The target was a Fido domain-containing protein from Nitrosopumilus.

Target sequence: MVDTQYLIDINKLLVERWNKLHPKETPQPLGIRRPEIDEIIPMVEEYDKSHMKLEDLIRKASYLMAIVSWVQPFLDGNKRTGIISSTKFLYDNGFDLNIEKKDEPEIRNLLYEIQDQRTSLDHSVVTKIIFYITKRIQIHESK

Starting minibinder sequence: MKKKKYTLKDIAIAFARLLIGPEGKALKKDPKAYKSIKKEFEEMIEELMKEAGLKFSIEELAK

Nothing here was measured in a lab: all structures and effects on binding are computed predictions.

## Trial 1: Thr7 and Ala14

The starting binder, the first baseline, received p.Thr7Val and p.Ala14Val. Its Thr7 lay against target Ile139, and its Ala14 against target Leu54 and Glu55. For this variant, predicted affinity fell relative to the baseline. The binder's Val14 additionally reached target Met52, but its Val7 only grazed target Ile139, and several contacts shifted elsewhere. Valine suits helices less well than alanine, which may have mattered at position 14.

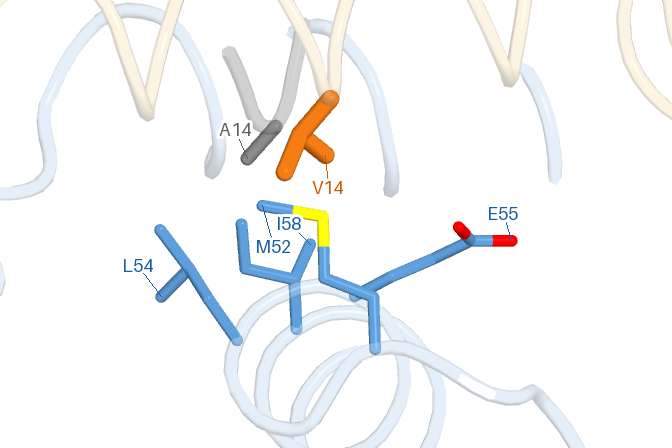
The p.Ala14Val site, with the old side chain in gray, the new one in orange, and target Met52, Leu54, Glu55 and Ile58 in blue. Here and below, any dashes link polar atoms that lie close in one sampled model; a bond that most other predictions lack is treated as absent in the text.

## Trial 2: Glu23 and Ile37

Next came p.Glu23Phe and p.Ile37Met. Binder Glu23, in helix 2, formed a salt bridge with target Arg59 and touched target Thr127, Ile130 and Phe131; binder Ile37, in helix 3, also met that phenylalanine. Under these mutations, modelled affinity moved sharply downward. The binder could no longer be placed reliably, perhaps because the salt bridge had lost its acid.

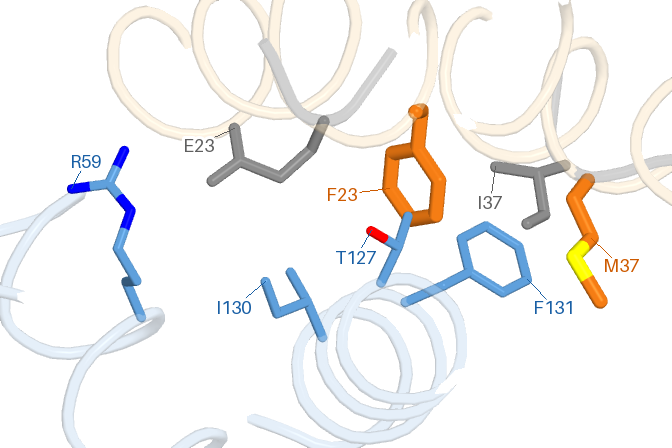
Mutations p.Glu23Phe and p.Ile37Met with target Arg59, Thr127, Ile130 and Phe131.

## Trial 3: Ala26

The mutation p.Ala26Leu enlarged a helix 2 residue that had no lasting contact with the target. With it, predicted binding came out much stronger than for the baseline. The leucine reached target His123 and Ser124, probably covering surface that alanine was too short to bury. Packing also shifted from helix 1 toward helix 3, where binder Phe41 and Met44 joined the interface. This variant became the baseline.

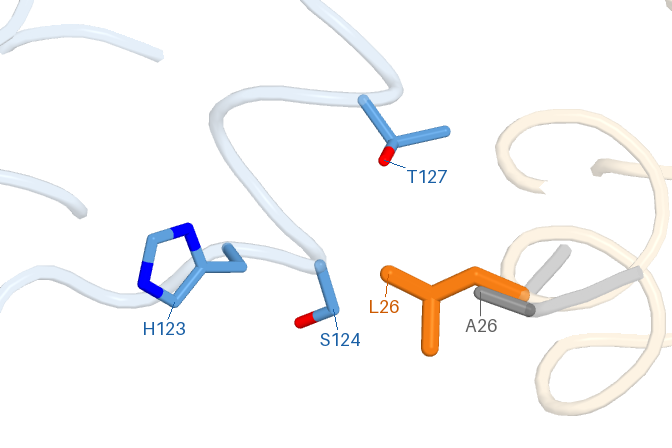
Mutation p.Ala26Leu with target His123, Ser124 and Thr127.

## Trial 4: Leu26

With p.Leu26Trp, a large aromatic group replaced the leucine resting on target His123 and Ser124. The variant's computed affinity decreased greatly. Tryptophan only brushed target Ser124 and Thr127, suggesting that its rigid rings could not settle where leucine had.

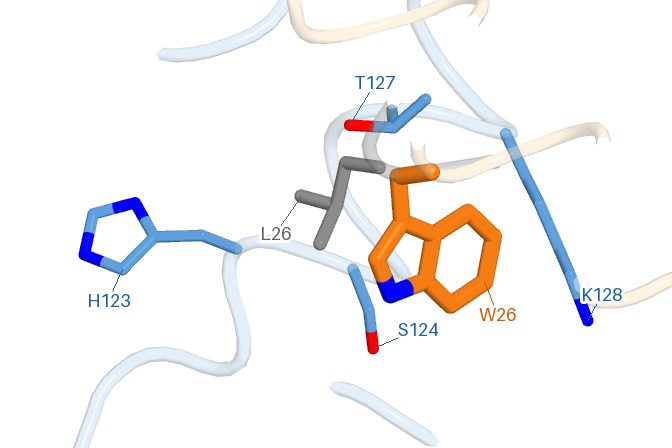
Mutation p.Leu26Trp beside target His123, Ser124, Thr127 and Lys128.

## Trial 5: Tyr6 and Glu40

This trial combined p.Tyr6Glu and p.Glu40Asp. The binder's loop residue Tyr6 lay against target Leu54, Leu57 and Phe95, while its Glu40 formed a salt bridge with target Lys135. The variant was predicted to be a worse binder than the baseline. The aspartate kept the bridge, but the new glutamate found no stable partner. Losing the aromatic ring from a hydrophobic patch seemed the likelier cause.

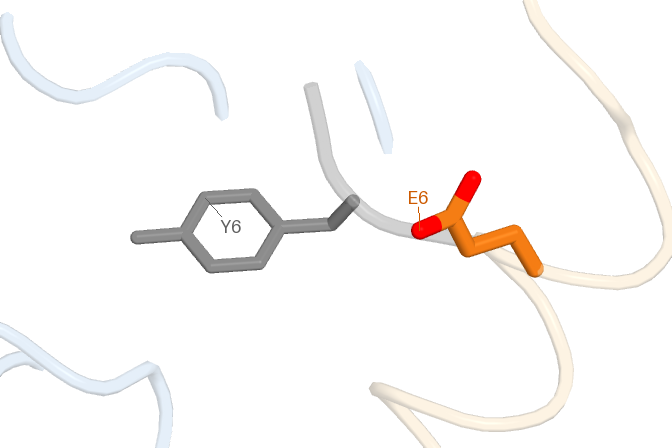
Mutation p.Tyr6Glu, with the old binder overlaid on the new pose and no target residue near enough to draw.

## Trial 6: Asp10 and Glu40

The mutations p.Asp10Asn and p.Glu40Arg replaced two binder acids, the first skimming target Leu54 and the second paired with target Lys135. Together, they were predicted to weaken the interaction greatly. The asparagine stayed as marginal as before, while the arginine lay against the target's lysine with no salt bridge. Putting positive charge beside positive charge probably contributed.

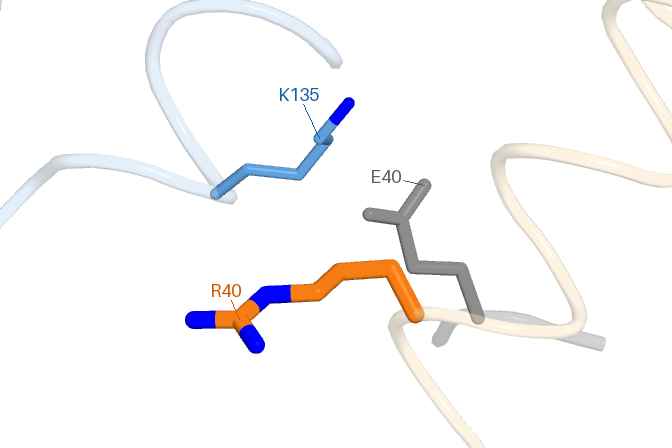
Mutation p.Glu40Arg next to target Lys135.

## Trial 7: Ile11 and Leu19

In helix 1, p.Ile11Val shortened a residue touching target Leu54 and Ile139, and p.Leu19Ala one that just reached target Phe131. For this variant, expected affinity fell far below the baseline. The contacts were essentially unchanged and did not explain the drop.

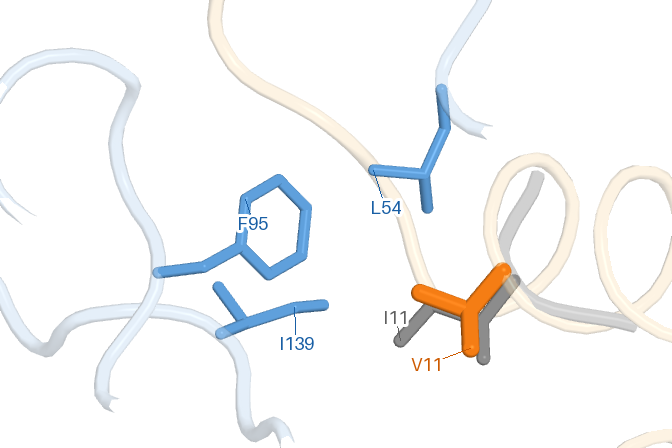
Mutation p.Ile11Val with target Leu54, Phe95 and Ile139.

## Trial 8: Ile11

On its own, p.Ile11Arg replaced the isoleucine that sat against target Leu54 and Ile139. Under this mutation, predicted affinity moved steeply downward. No dependable binding arrangement emerged. A long, charged side chain was probably costly to bury between these hydrophobic neighbours.

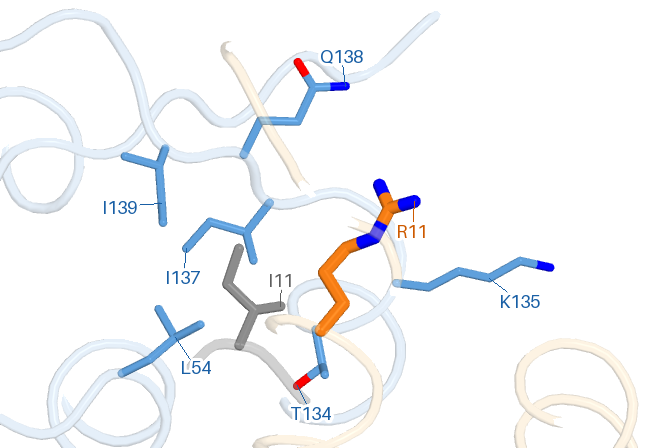
Mutation p.Ile11Arg among target Leu54, Thr134, Lys135, Ile137, Gln138 and Ile139.

## Trial 9: Arg17 and Ala33

Here the pair was p.Arg17Asn and p.Ala33Arg. Binder Arg17 formed a salt bridge with target Glu55, though it also sat near target Lys53; binder Ala33 grazed target Lys128. With both mutations, modelled binding came out much weaker than for the baseline. The asparagine traded the bridge for a hydrogen bond, and the new arginine pressed against positively charged target Lys128. Either electrostatic change could have hurt.

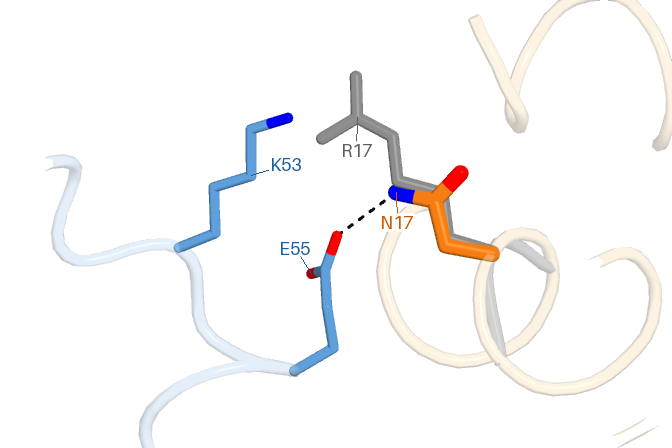
Mutation p.Arg17Asn with target Lys53 and Glu55.

## Trial 10: Leu26

The mutation p.Leu26His put a polar ring in place of the leucine contacting target His123 and Ser124. The variant's predicted affinity decreased. The new histidine retained only target Ser124, and binder Glu23 lost touch with target Thr127. As with tryptophan, a flat ring seemed to fit less well than a branched aliphatic chain.

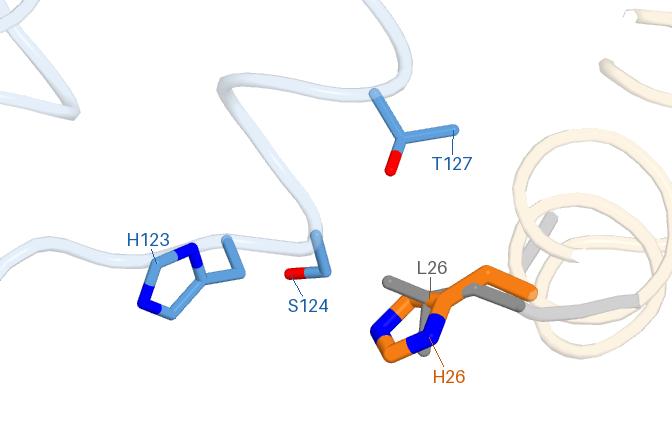
Mutation p.Leu26His beside target His123, Ser124 and Thr127.

## Trial 11: Leu18 and Leu19

Neighbours in helix 1 changed through p.Leu18Asn and p.Leu19Met. The first leucine nestled among target Glu55, Ile58, Ile130, Phe131 and Thr134, whereas the second only skimmed target Phe131. The variant was computed to be a far worse binder than the baseline. Its position on the target became uncertain, most plausibly because a polar amide had replaced a leucine in the middle of the hydrophobic interface.

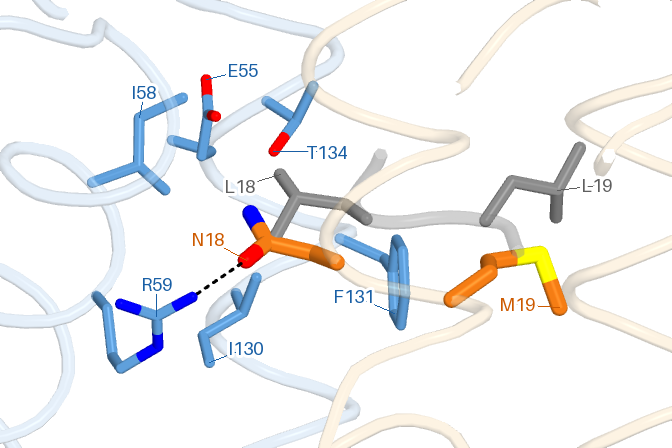
Mutations p.Leu18Asn and p.Leu19Met with target Glu55, Ile58, Arg59, Ile130, Phe131 and Thr134.

## Trial 12: Leu19 and Leu26

This trial paired p.Leu19Val, at the fringe of target Phe131, with p.Leu26Asn, at the contact with target His123 and Ser124. The predicted effect was a greatly weakened interaction. The valine remained peripheral, and the asparagine left leucine's partners to hydrogen-bond with target Thr127. Neither that bond nor another from binder Lys4 to the backbone of target Met52 appeared to compensate for the lost packing.

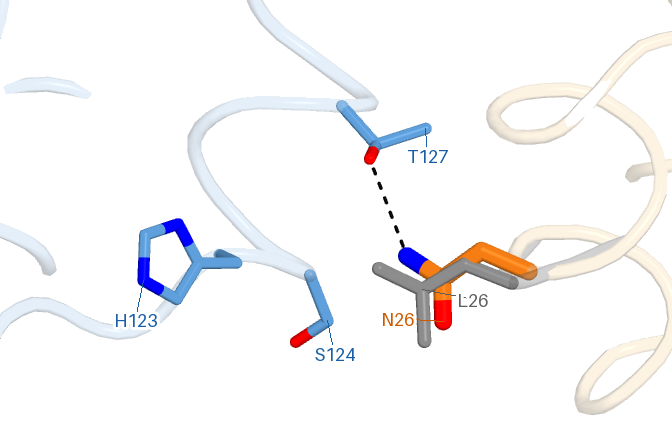
Mutation p.Leu26Asn with target His123, Ser124 and Thr127.

## Trial 13: Glu23 and Asp30

The mutations p.Glu23Leu and p.Asp30Glu altered the binder's salt-bridge partners for target Arg59 and Lys128, respectively. For this variant, computed affinity fell steeply relative to the baseline. No trustworthy placement was found. As in trial 2, removing the charge at binder position 23 was a plausible cause, but again a second mutation came with it.

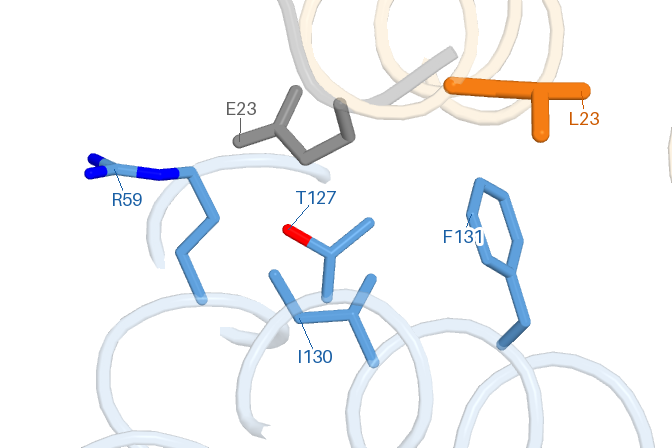
Mutation p.Glu23Leu among target Arg59, Thr127, Ile130 and Phe131.

## Trial 14: Arg17 and Leu27

Now p.Arg17Asn was joined by p.Leu27Glu. The binder's arginine had paired with target Glu55, and its leucine had rested on target Thr127 and Phe131. Under these mutations, expected affinity moved far downward. The complex could not be modelled with confidence. Removing a salt bridge and placing an acid against an aromatic surface may both have played a part.

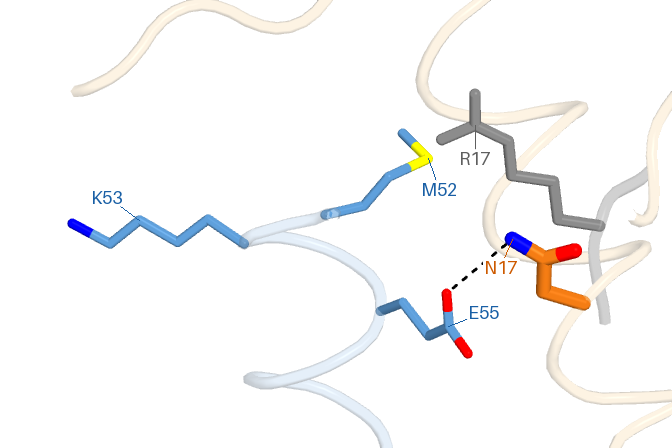
Mutation p.Arg17Asn beside target Met52, Lys53 and Glu55.

## Trial 15: Phe15 and Lys63

The mutation p.Phe15Val changed a helix 1 residue touching target Thr134, while p.Lys63Gln changed the binder's last residue, which had no persistent target contact. With these, predicted binding came out stronger than for the baseline. The valine only brushed target Thr134, the glutamine stayed free, and binder Leu27 lost target Thr127, so the contacts did not account for the gain. Both mutations were carried forward.

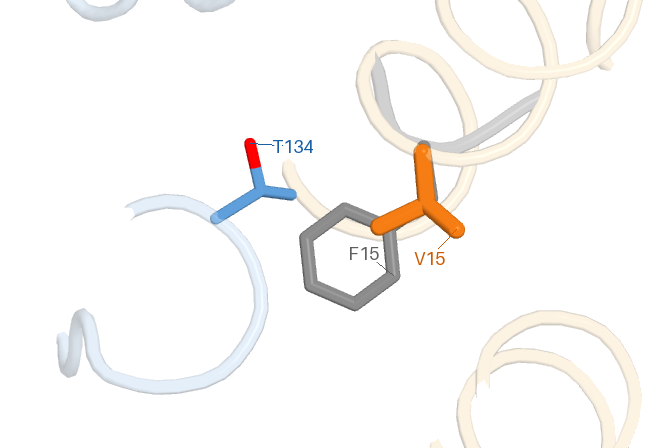
Mutation p.Phe15Val next to target Thr134.

## Trial 16: Lys55

The mutation p.Lys55Asn removed a charge from a binder loop position with no regular target partner. The variant's modelled affinity was roughly maintained. The asparagine found no partner either, as would be expected away from the interface, and the baseline kept its lysine.

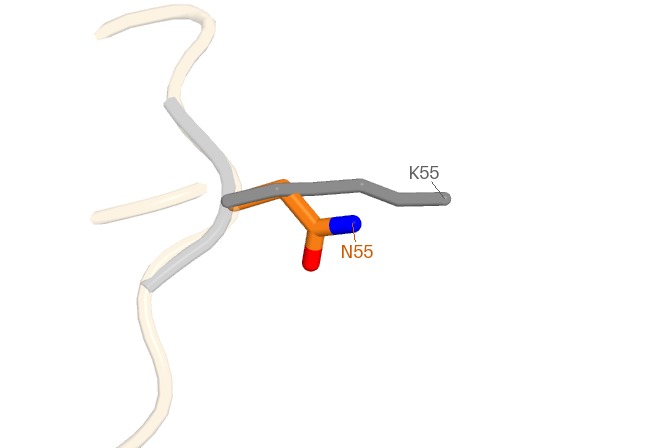
Mutation p.Lys55Asn, with no target residue close enough to show.

## Trial 17: Phe41 and Met44

Helix 3 received p.Phe41Met and p.Met44His. Binder Phe41 had touched target Phe131 and Thr134, and binder Met44 had touched target Lys135. The variant was predicted to be a better binder than the baseline. The new methionine met target Phe131 and Lys135, and the histidine held on to that lysine. Binder Val15, Leu19 and Leu27 also gained packing, so a flexible methionine may have let the helices settle closer, though neither mutation was tested alone. Both entered the baseline.

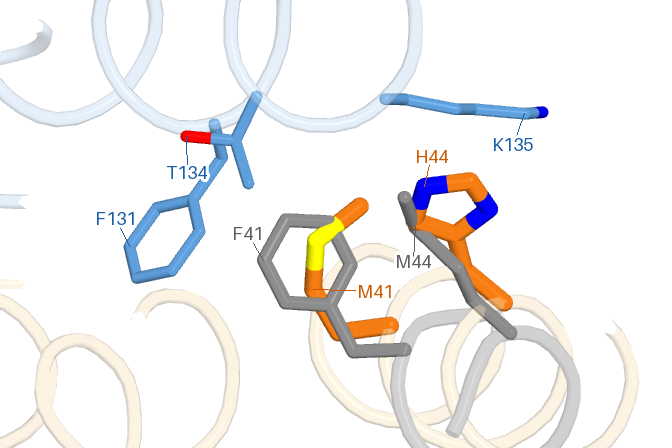
Mutations p.Phe41Met and p.Met44His with target Phe131, Thr134 and Lys135.

## Trial 18: Leu26 and Met41

Two starting residues returned through p.Leu26Ala and p.Met41Phe. The leucine had contacted target His123 and Ser124, and the methionine target Phe131 and Lys135. The pair greatly weakened the predicted interaction. The alanine made no lasting contact, the phenylalanine met target Phe131 and Thr134, and binder Leu19, Leu27 and His44 lost packing. This largely mirrored trials 3 and 17, suggesting a cost at both positions.

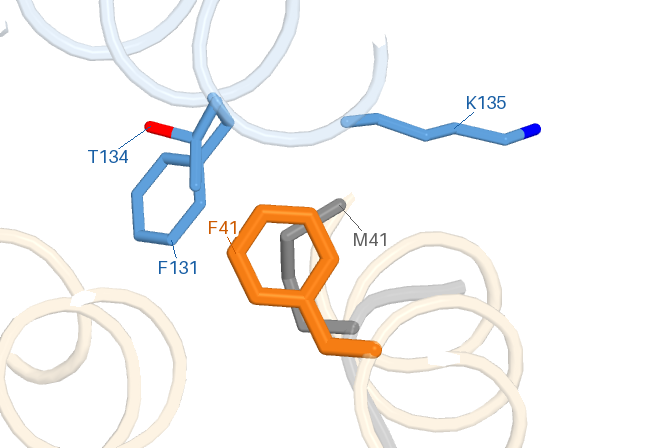
Mutation p.Met41Phe beside target Phe131, Thr134 and Lys135.

## Trial 19: Leu27 and Asp30

The mutations p.Leu27Phe and p.Asp30Glu enlarged two binder residues. The leucine lay against target Thr127, Lys128 and Phe131, and the aspartate formed a salt bridge with that lysine. For this variant, predicted affinity fell far below the baseline. The phenylalanine kept leucine's partners, but the glutamate lost the bridge. Binder Leu26 also slipped off target His123, although binder Leu18 gained contacts. Added bulk may have nudged helix 2, or the longer acid may have had the wrong reach.

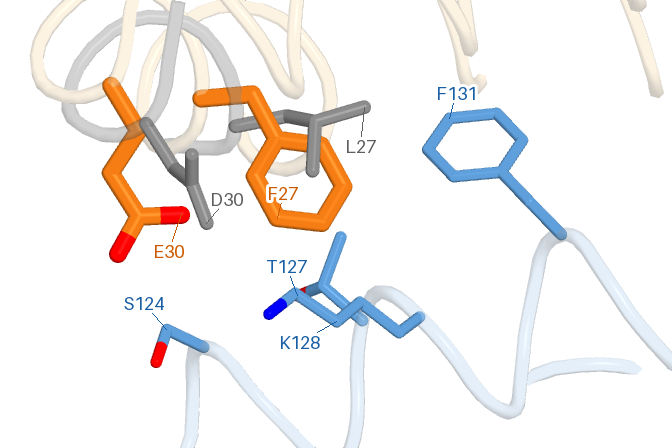
Mutations p.Leu27Phe and p.Asp30Glu with target Ser124, Thr127, Lys128 and Phe131.

## What the target wanted

The best design came from trial 17 and carried p.Phe15Val, p.Ala26Leu, p.Phe41Met, p.Met44His and p.Lys63Gln. It was predicted to bind far better than the starting binder, with a confidently modelled interface.

Final sequence: MKKKKYTLKDIAIAVARLLIGPEGKLLKKDPKAYKSIKKEMEEHIEELMKEAGLKFSIEELAQ

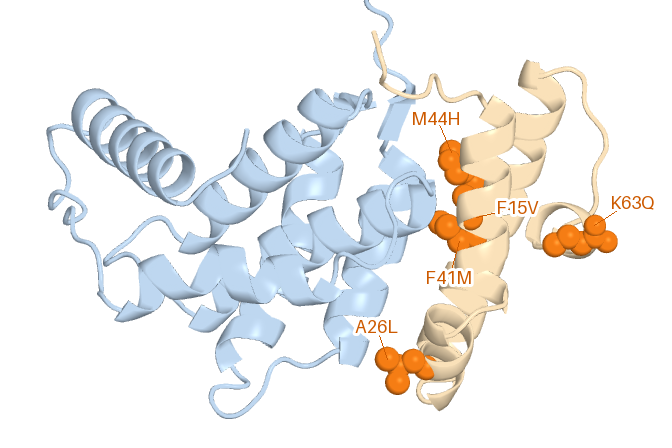
The final complex, with the target in pale blue, the binder in pale orange and side chains that differ from the start as orange spheres.

The predictions favored hydrophobic packing in two areas. Binder Tyr6, Ile11 and a small Ala14 covered the patch around target Leu54, while binder Leu18, Leu19, Leu27, Ile37 and Met41 surrounded target Phe131. The clearest single gain was binder Leu26, reaching target His123 and Ser124, where it outperformed alanine, histidine and tryptophan. Binder Val15, Met41 and His44 were favored only as members of pairs.

Around that packing, the predictions favored complementary charges: binder Arg17, Glu23 and Asp30 facing target Glu55, Arg59 and Lys128, respectively. Every variant that disturbed these fared much worse, although each carried a second mutation.

With the same caution about paired mutations, the predictions argued against polar or charged replacements at binder positions 6, 11, 18 and 27, against trimming binder Ile11 and Leu19 together, and against arginine beside target Lys128 or Lys135. They favored closely fitting, mostly aliphatic side chains, edged by salt bridges of suitable reach.